# A nanobody against the helical face of pc0632

The site to be covered on the bacterial UPF0337 protein pc0632 poses a problem of mixed chemistry. Its helices display tryptophans and isoleucines right beside glutamates and other polar groups, so a binder has to bury greasy surface without leaving those neighbours stripped of water and short of partners.

Target sequence: MNKDQIEGEWKNIKGIVKEKWGKLTDNDLTEINGQREQMLGKLQSLYGYSKEQAEKEWKDFQDKHR

Starting binder, a nanobody (VHH) of 118 residues: EVQLVESGGRLVRTGGSLRLSCAASGSISSIDAMGWFRQAPGKEREVVALIYVGLGLTWHADFVKGRFTISRDNAKNTVYLQMNSLKPEDTAVYYCAAYLFNIDETYWGQGTQVTVSS

In silico complex, binder last:
Amino acid sequence: MNKDQIEGEWKNIKGIVKEKWGKLTDNDLTEINGQREQMLGKLQSLYGYSKEQAEKEWKDFQDKHR
Amino acid sequence: EVQLVESGGRLVRTGGSLRLSCAASGSISSIDAMGWFRQAPGKEREVVALIYVGLGLTWHADFVKGRFTISRDNAKNTVYLQMNSLKPEDTAVYYCAAYLFNIDETYWGQGTQVTVSS
């Protein structure tokens, strides 16, 4: 496994997240950088979720993918 | 700089179970993902399971789904690999890894040997 293949494995999360939230771009996922608050902010801005809705959707998604 | 120390690898019988641990130390606040890779004799290192720290998501390779489960103790920056229904084909050195998105770097532990006998 070379460096590019290893990097690909770490970035596999993009496919999982984009399947649920197709409006997220690769740039959005880079800005999120694995941080919960950045993720919630993007969900609110792109999908019009309230803070509470974004938290619920994120928690439900995490529980499904734990 | 991040240091990773694996533990828990040993000899077990086919069908047995084993739990691997990996403790992270150093600049741990910057770790975005952790995971387990393995390398069997004569084979390339391959991904077994990943966990994304901030997002809390997990991913498992198809060849271990239903048998292995990655988990993390957030308070202790420790990841685990619960290995059930072990097969001789699971014999390998298991490496803990940590990834930092912002610098695109992977840190590796020294590995722990898992041997599954019939």
């Amino acid at each position: 496994m070379n460096k590019d293949q290893i990097e690909g494995e770490w970035k596999n999360i993009k496919g999982i997240v984009k399947e649920k939230w197709g409006k997220l771009t690769d740039n959005d996922l880079t800005e999120i950088n694995g941080q919960r608050e950045q993720m919630l902010g993007k969900l609110q801005s792109l999908y019009g979720y309230s803070k509470e809705q974004a938290e619920k959707e994120w928690k439900d998604f995490q529980d499904k993918h734990r | 700089e991040v240091q990773l120390v694996e533990s828990g690898g040993r000899l077990v019988r086919t069908g047995g179970s084993l739990r691997l641990s990996c403790a992270a130390s150093g600049s741990i606040s910057s770790i975005d993902a952790m995971g387990w890779f393995r390398q069997a004799p004569g084979k390339e290192r391959e991904v077994v399971a990943l966990i994304y720290v901030g997002l809390g998501l997990t991913w498992h390779a198809d060849f271990v789904k239903g048998r292995f489960t990655i988990s993390r103790d957030n308070a202790k920056n420790t990841v685990y690999l619960q290995m059930n229904s072990l097969k001789p084909e699971d014999t390998a050195v298991y490496y803990c890894a940590a990834y930092l998105f912002n610098i695109d770097e992977t840190y590796w532990g020294q590995g722990t040997q898992v041997t599954v006998s019939s």

Every structure and binding outcome here is computed, and none has been checked by experiment. Residues are numbered sequentially along each chain, not by an antibody scheme. In each round, a script mutates the current lead, meaning the best design so far, and the variant is compared with it.

## CDR2 and its neighbouring loops

Round 1 pairs L57I in CDR2 with F101Y in CDR3. The binder's L57 rests against target I13, W58, F61 and Q62, while its F101 touches target N33. The predicted affinity class is essentially unaltered, and the starting design remains the lead. I57 now meets target I16, F61 and H65, while Y101 lies against target K14 and hydrogen-bonds to the backbone of target W10. A tie like this could mean two harmless mutations or two that cancel.

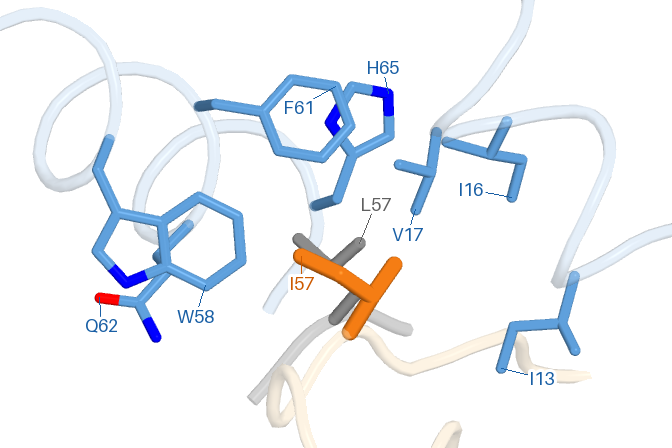
Binder L57I, with the old side chain in gray, the new one in orange, and target residues including I13, I16, W58 and F61 in blue. Here and below, any dashes link polar atoms that lie close in one sampled model; the text goes by what most predictions agree on, which may be fewer bonds.

Round 2 combines D32Q, Y52R and G54Q. Binder Y52 contacts target I13 and hydrogen-bonds to the backbone of target W10, whereas D32 only grazes target N33, and G54 target G34 and R36. The trio is a predicted loss for binding and is dropped. The variant cannot be placed reliably on the target, so any explanation is tentative. Arginine may bring a charge too near hydrophobic surface, or the loop may need glycine's flexibility.

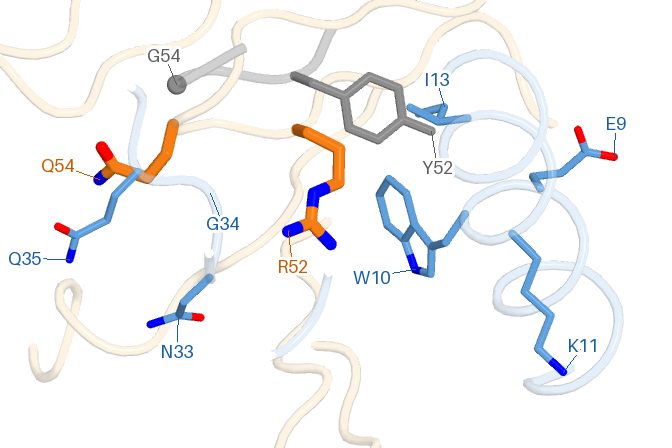
Binder Y52R and G54Q, with target W10, I13, N33 and G34.

Round 3 makes L57I alone, again replacing the leucine that touches target I13, W58, F61 and Q62. Predicted affinity improves over the current lead, and L57I is carried forward. The isoleucine trades target I13 for I16 and keeps the other partners. Elsewhere, binder F37 gains target E9, Y52 hydrogen-bonds to the backbone of target L29, and L55 loses target M39. Branching closer to the backbone probably suits this hydrophobic patch, and F101Y appears to have masked the benefit in round 1.

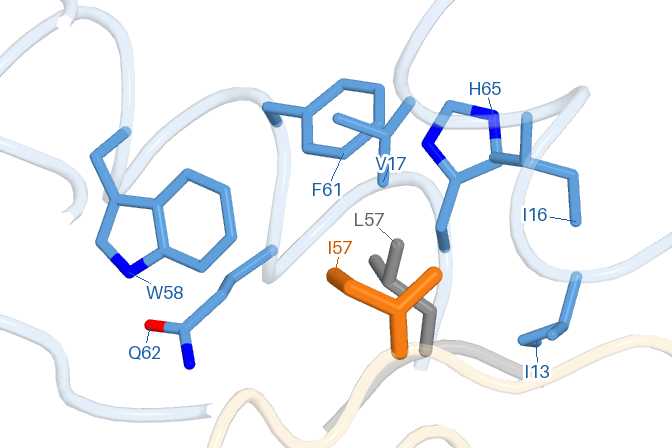
Binder L57I among target I13, I16, W58, F61 and Q62.

## Around the target's tryptophans

Round 4 introduces V53W, Y99E and T106D. Binder V53 only brushes target G34, but Y99 leans on target W10, and T106 both hydrogen-bonds to that tryptophan and sits against it and target I6. The computed verdict is greatly reduced binding, so the lead stands. No dependable pose emerges. Carboxylates are costly to bury, which could matter around target W10, though the bulky new tryptophan may also contribute.

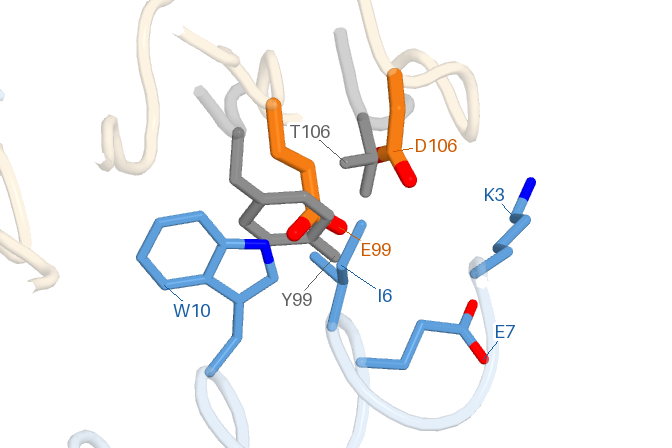
Binder Y99E and T106D, with target K3, I6, E7 and W10.

Round 5 tries L55Q, W59H and A97V. Binder L55 touches target G34 and W58, and its backbone hydrogen-bonds to target Q62. Binder W59 covers target N12 and I16, and A97 abuts target W10. These mutations leave the nanobody a weaker binder in the prediction, and none is kept. With no trustworthy pose, one can only infer that the polar replacements give up hydrophobic contact, or that valine crowds target W10.

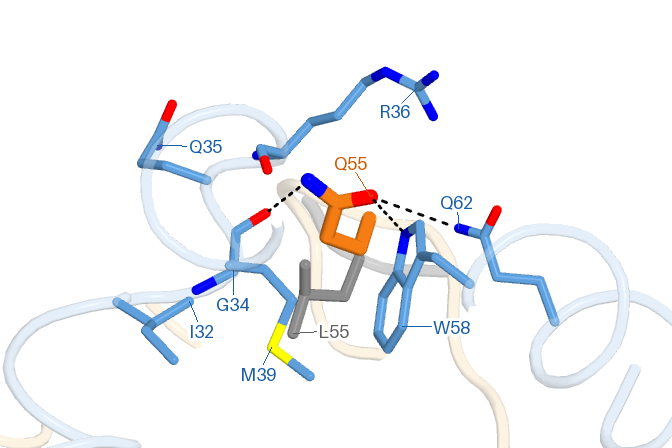
Binder L55Q, with target G34, M39, W58 and Q62.

Round 6 makes L50Y and I51L. Binder L50 nestles against target W10 and I13, while I51 hardly reaches that isoleucine. The predicted affinity class is compromised, and the pair is discarded. The new contacts are uncertain. A rigid tyrosine ring may not fit where leucine does, although I51L could also disturb the base of the loop.

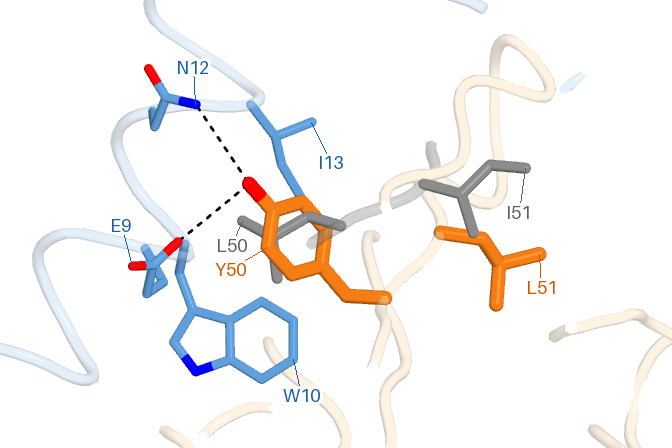
Binder L50Y and I51L beside target E9, W10, N12 and I13.

Round 7 tests T106Y by itself, replacing the threonine that touches target I6 and W10 and hydrogen-bonds to the latter. T106Y is a predicted loss for binding and is not kept. The model settles on no clear pose, but here the loss belongs to a single mutation. Tyrosine carries its hydroxyl at the far end of a large ring, so it probably cannot reproduce threonine's close fit and hydrogen bond.

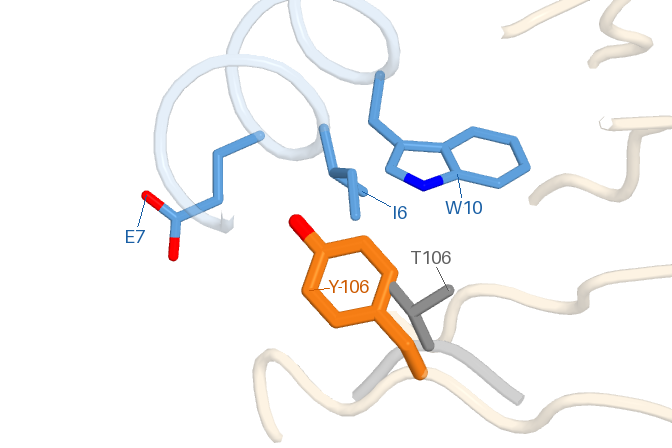
Binder T106Y, with target I6, E7 and W10.

Round 8 combines D32S, I57H and T106L. Binder D32 skims target N33, I57 contacts target I16, W58, F61 and Q62, and T106 holds its place against target I6 and W10. Modelled affinity is diminished versus the current lead, which stays. There is no reliable structure to separate the causes. Histidine puts a polar ring into a largely greasy patch, and leucine has no hydroxyl to offer target W10, so either could be responsible.

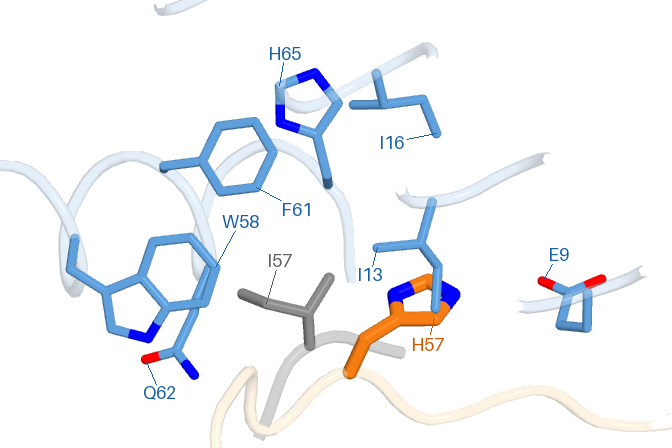
Binder I57H, with target I13, I16, W58 and F61.

## CDR3 and the residues across from it

Round 9 makes N102Y, at a CDR3 position that only just reaches target T30. The predicted verdict is roughly unchanged binding, and the lead is retained. The tyrosine finds no lasting partner on the target, and binder F37 loses target E9. The ring probably points into solvent, where its extra surface earns nothing.

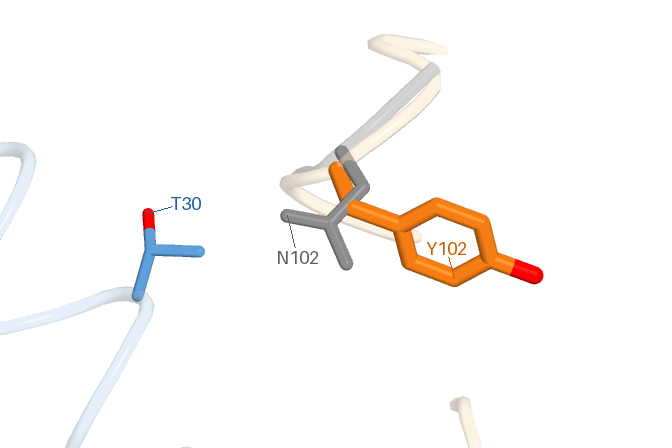
Binder N102Y near target T30.

Round 10 isolates Y99E, removing a binder ring that leans on target W10. This leaves the nanobody about as good a binder in the prediction, so the lead keeps its tyrosine. E99 still touches target W10. Binder D32 gains a salt bridge to target K14, Y52 also reaches that lysine, and L50 meets target E9. In exchange, binder F37, Y52 and W59 lose their contacts with target E9, L29 and N12, respectively. An aromatic ring thus seems dispensable here, and the loss in round 4 more likely comes from V53W, T106D or the combination.

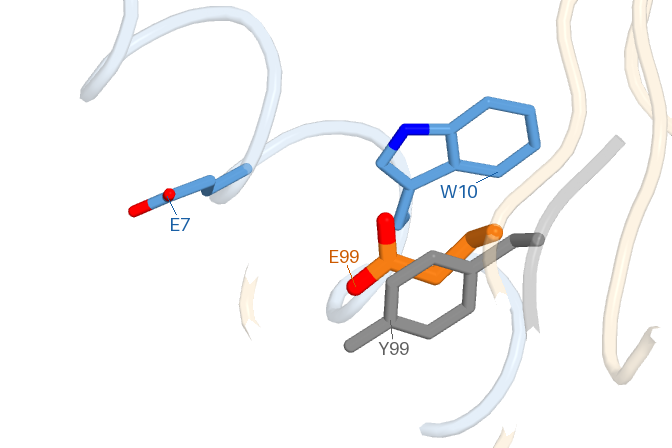
Binder Y99E beside target E7 and W10.

Round 11 pairs L55H with A97D. Binder L55 lies on target G34 and W58, with its backbone bonded to target Q62, and A97 sits against target W10. The predicted affinity class is severely compromised, and both mutations are dropped. No credible pose is found. An aspartate buried against the tryptophan is a plausible cause, and histidine may be a poor substitute for leucine's hydrocarbon as well.

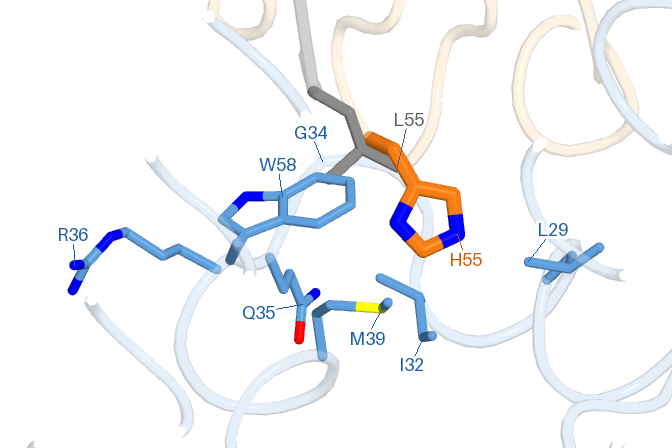
Binder L55H, with target L29, G34, M39 and W58.

Round 12 tries N102E on the asparagine that grazes target T30. N102E is predicted to be about binding-neutral and is not adopted. The glutamate makes no persistent contact with the target, so its charge presumably stays in water.

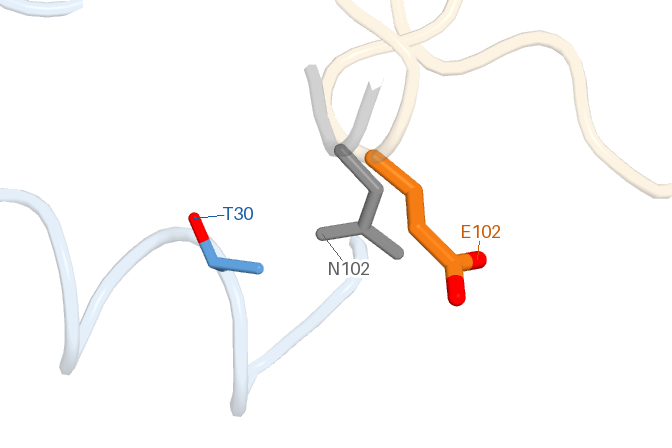
Binder N102E near target T30.

Round 13 makes N102Q, lengthening the same lightly engaged side chain by one carbon. Computed affinity stays close to that of the current lead, which is kept. The glutamine does rest against target T30, to no evident benefit. Aromatic, acidic and amide replacements all tie here, suggesting that this position contributes little.

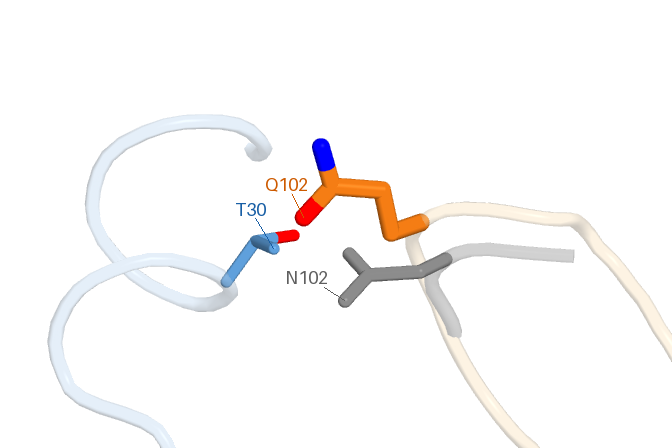
Binder N102Q near target T30.

Round 14 combines Y99E, F101K and D104T. In the lead, Y99 touches target W10, F101 lies along target K14, and D104 presses against the like-charged target E7. The predicted verdict is sharply reduced binding, and the set is rejected. The variant has no convincing pose. Since Y99E alone is tolerated, suspicion falls on the other mutations or their joint effect. A lysine facing target K14 could be repelled, outweighing any relief from removing the aspartate.

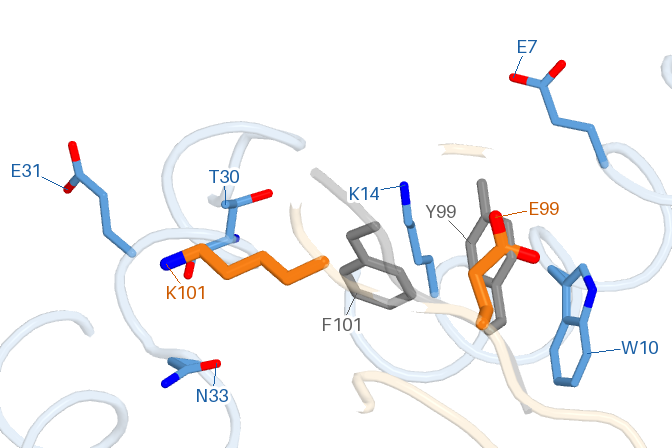
Binder F101K and Y99E laid onto the earlier design's pose, with target E7, W10, K14 and N33.

Round 15 makes L55S and D104E. Binder L55 covers target G34 and W58 and bonds through its backbone to target Q62, while D104 adjoins target E7. The pair is expected to leave the nanobody a weaker binder, so the lead holds. The new contacts cannot be assigned, but serine probably covers too little hydrophobic surface, and glutamate keeps a negative charge near target E7.

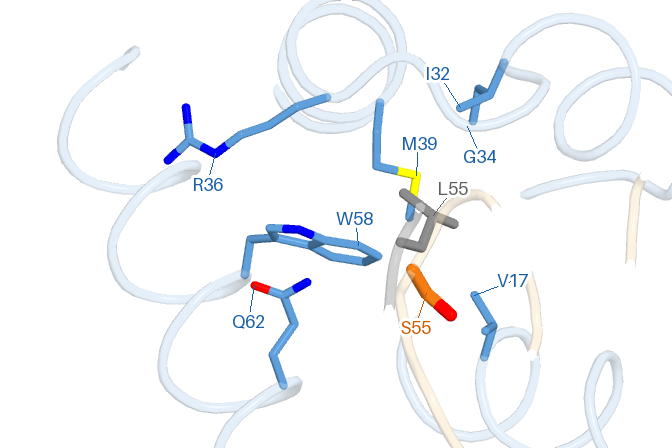
Binder L55S, with target V17, G34, M39 and W58.

## CDR2 and the target's C-terminal end

Round 16 introduces Y52S, L55M and Y99R. Binder Y52 touches target I13 and hydrogen-bonds to the backbone of target L29, L55 sits on target G34 and W58, and Y99 meets target W10. The predicted affinity class is greatly improved, and this variant becomes the current lead.

S52 still touches target I13. M55 reaches target V17 while keeping target W58 and the backbone hydrogen bond to Q62. R99 stays against target W10 and adds a salt bridge to E7. Around them, binder I57 shifts from target W58 to I13, F101 moves from target K14 to N33, and F37 leaves target W10. Arginine plausibly suits this mixed surface because its hydrocarbon stem can lie on a ring while its tip pairs with an acid. Flexible methionine and the smaller serine may also let CDR2 settle better, so no one mutation can take the credit.

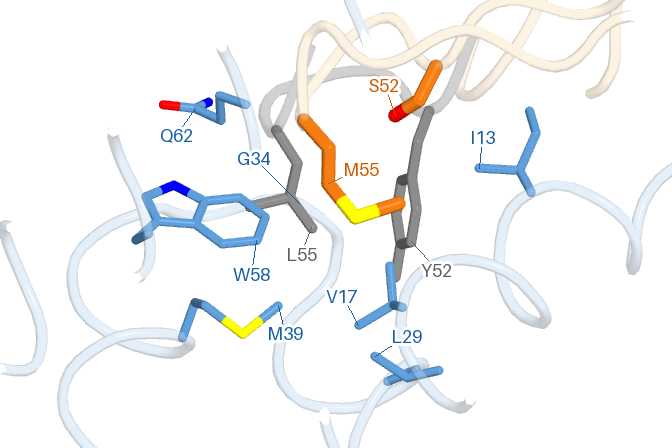
Binder L55M and Y52S, with target I13, V17, L29, W58 and Q62.

Round 17 combines M34W, M55Q and T58H. Binder M34 scarcely touches target W10, and M55 contacts target V17, W58 and Q62. Binder T58 lies against target R66 and hydrogen-bonds to the backbone of target H65 through both its own backbone and its side chain. The set is a large predicted loss for binding and is dropped. No pose is secure. Glutamine resembles methionine in length but is polar, histidine may break threonine's hydrogen bond, and tryptophan could strain the nanobody's core.

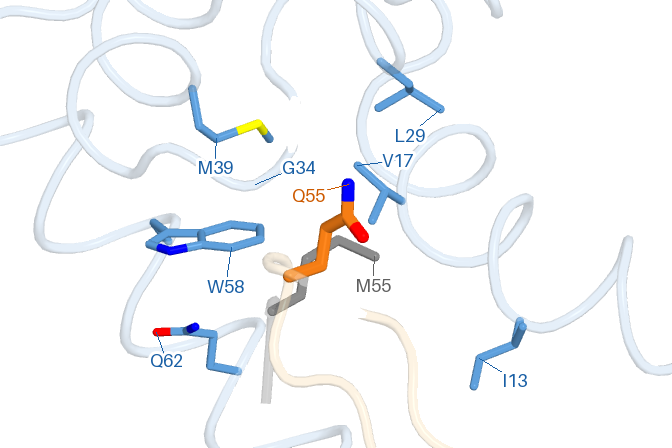
Binder M55Q, with target I13, V17, M39 and W58.

Round 18 pairs A33S with T58S. Binder A33 touches target W10, and T58 has its hydrogen bonds to target H65 and its contact with R66. Predicted affinity improves over the current lead, and both mutations are carried forward. S33 stays against target W10. S58 keeps the bonds to target H65 and now hydrogen-bonds to the backbone of R66 instead of resting on that residue, while binder F37 loses target M1. A less hindered hydroxyl may fit the end of the target chain better, although A33S could equally contribute.

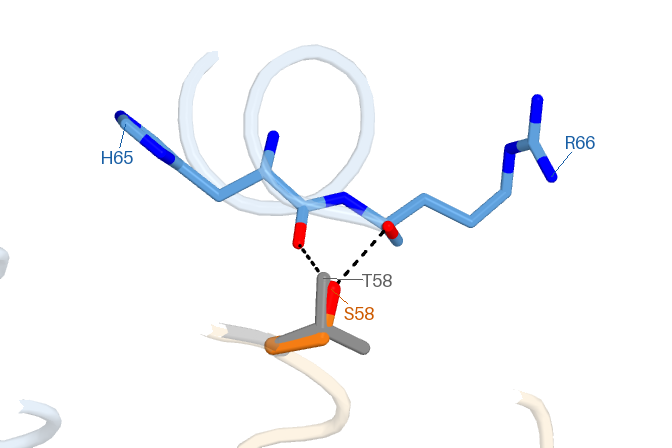
Binder T58S beside target H65 and R66.

Round 19 makes V53I, at a binder position with no stable target contact. The computed verdict is essentially unchanged binding, and the lead keeps its valine. Isoleucine finds no partner either, which probably explains why the extra carbon matters so little.

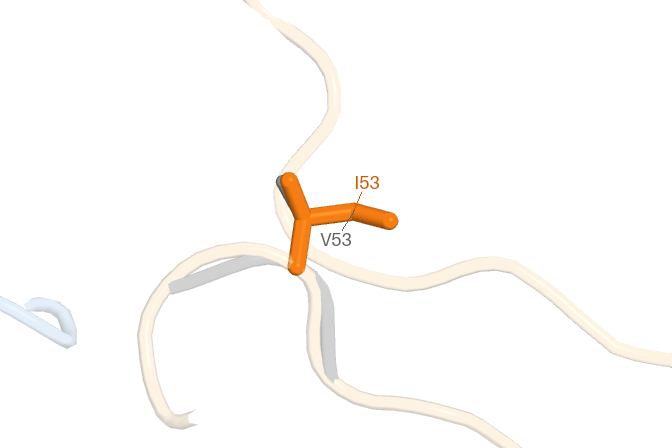
Binder V53I, with no target residue close enough to be drawn.

## The interface as a whole

The best design is the lead from round 18, carrying A33S, Y52S, L55M, L57I, T58S and Y99R. It is predicted to bind far better than the starting nanobody, though confidence in its modelled interface is only moderate.

Final sequence: EVQLVESGGRLVRTGGSLRLSCAASGSISSIDSMGWFRQAPGKEREVVALISVGMGISWHADFVKGRFTISRDNAKNTVYLQMNSLKPEDTAVYYCAARLFNIDETYWGQGTQVTVSS

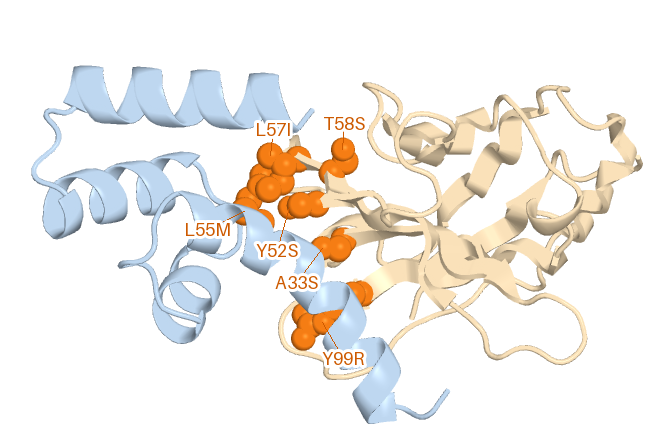
The whole final complex, with the target in pale blue, the binder in pale orange, and the side chains that differ from the start as orange spheres.

The predictions favor a binder that surrounds target W10 closely, using compact, uncharged side chains at binder positions 33 and 97, leucine at 50, and a hydrogen-bonding threonine at 106. Arginine at binder position 99 can span that tryptophan and target E7, although its benefit is seen only alongside other mutations.

On the patch formed by target I13, I16, V17, W58 and F61, the predictions favor hydrophobic CDR2 residues: methionine at 55, isoleucine at 57 and the original tryptophan at 59. Of these, only the isoleucine is tested alone. The best design flanks them with small serines, at 52 against target I13 and at 58 bonding to the target's C-terminal backbone.

The clearest thing to avoid is a bulky ring at binder position 106. Polar side chains at 55 or 57, acids at 97 or 106, and lysine at 101 also accompany weaker predicted binding, though always in combination with other changes. The substitutions tried at the binder's peripheral position 102, like the conservative one at 53, make little predicted difference.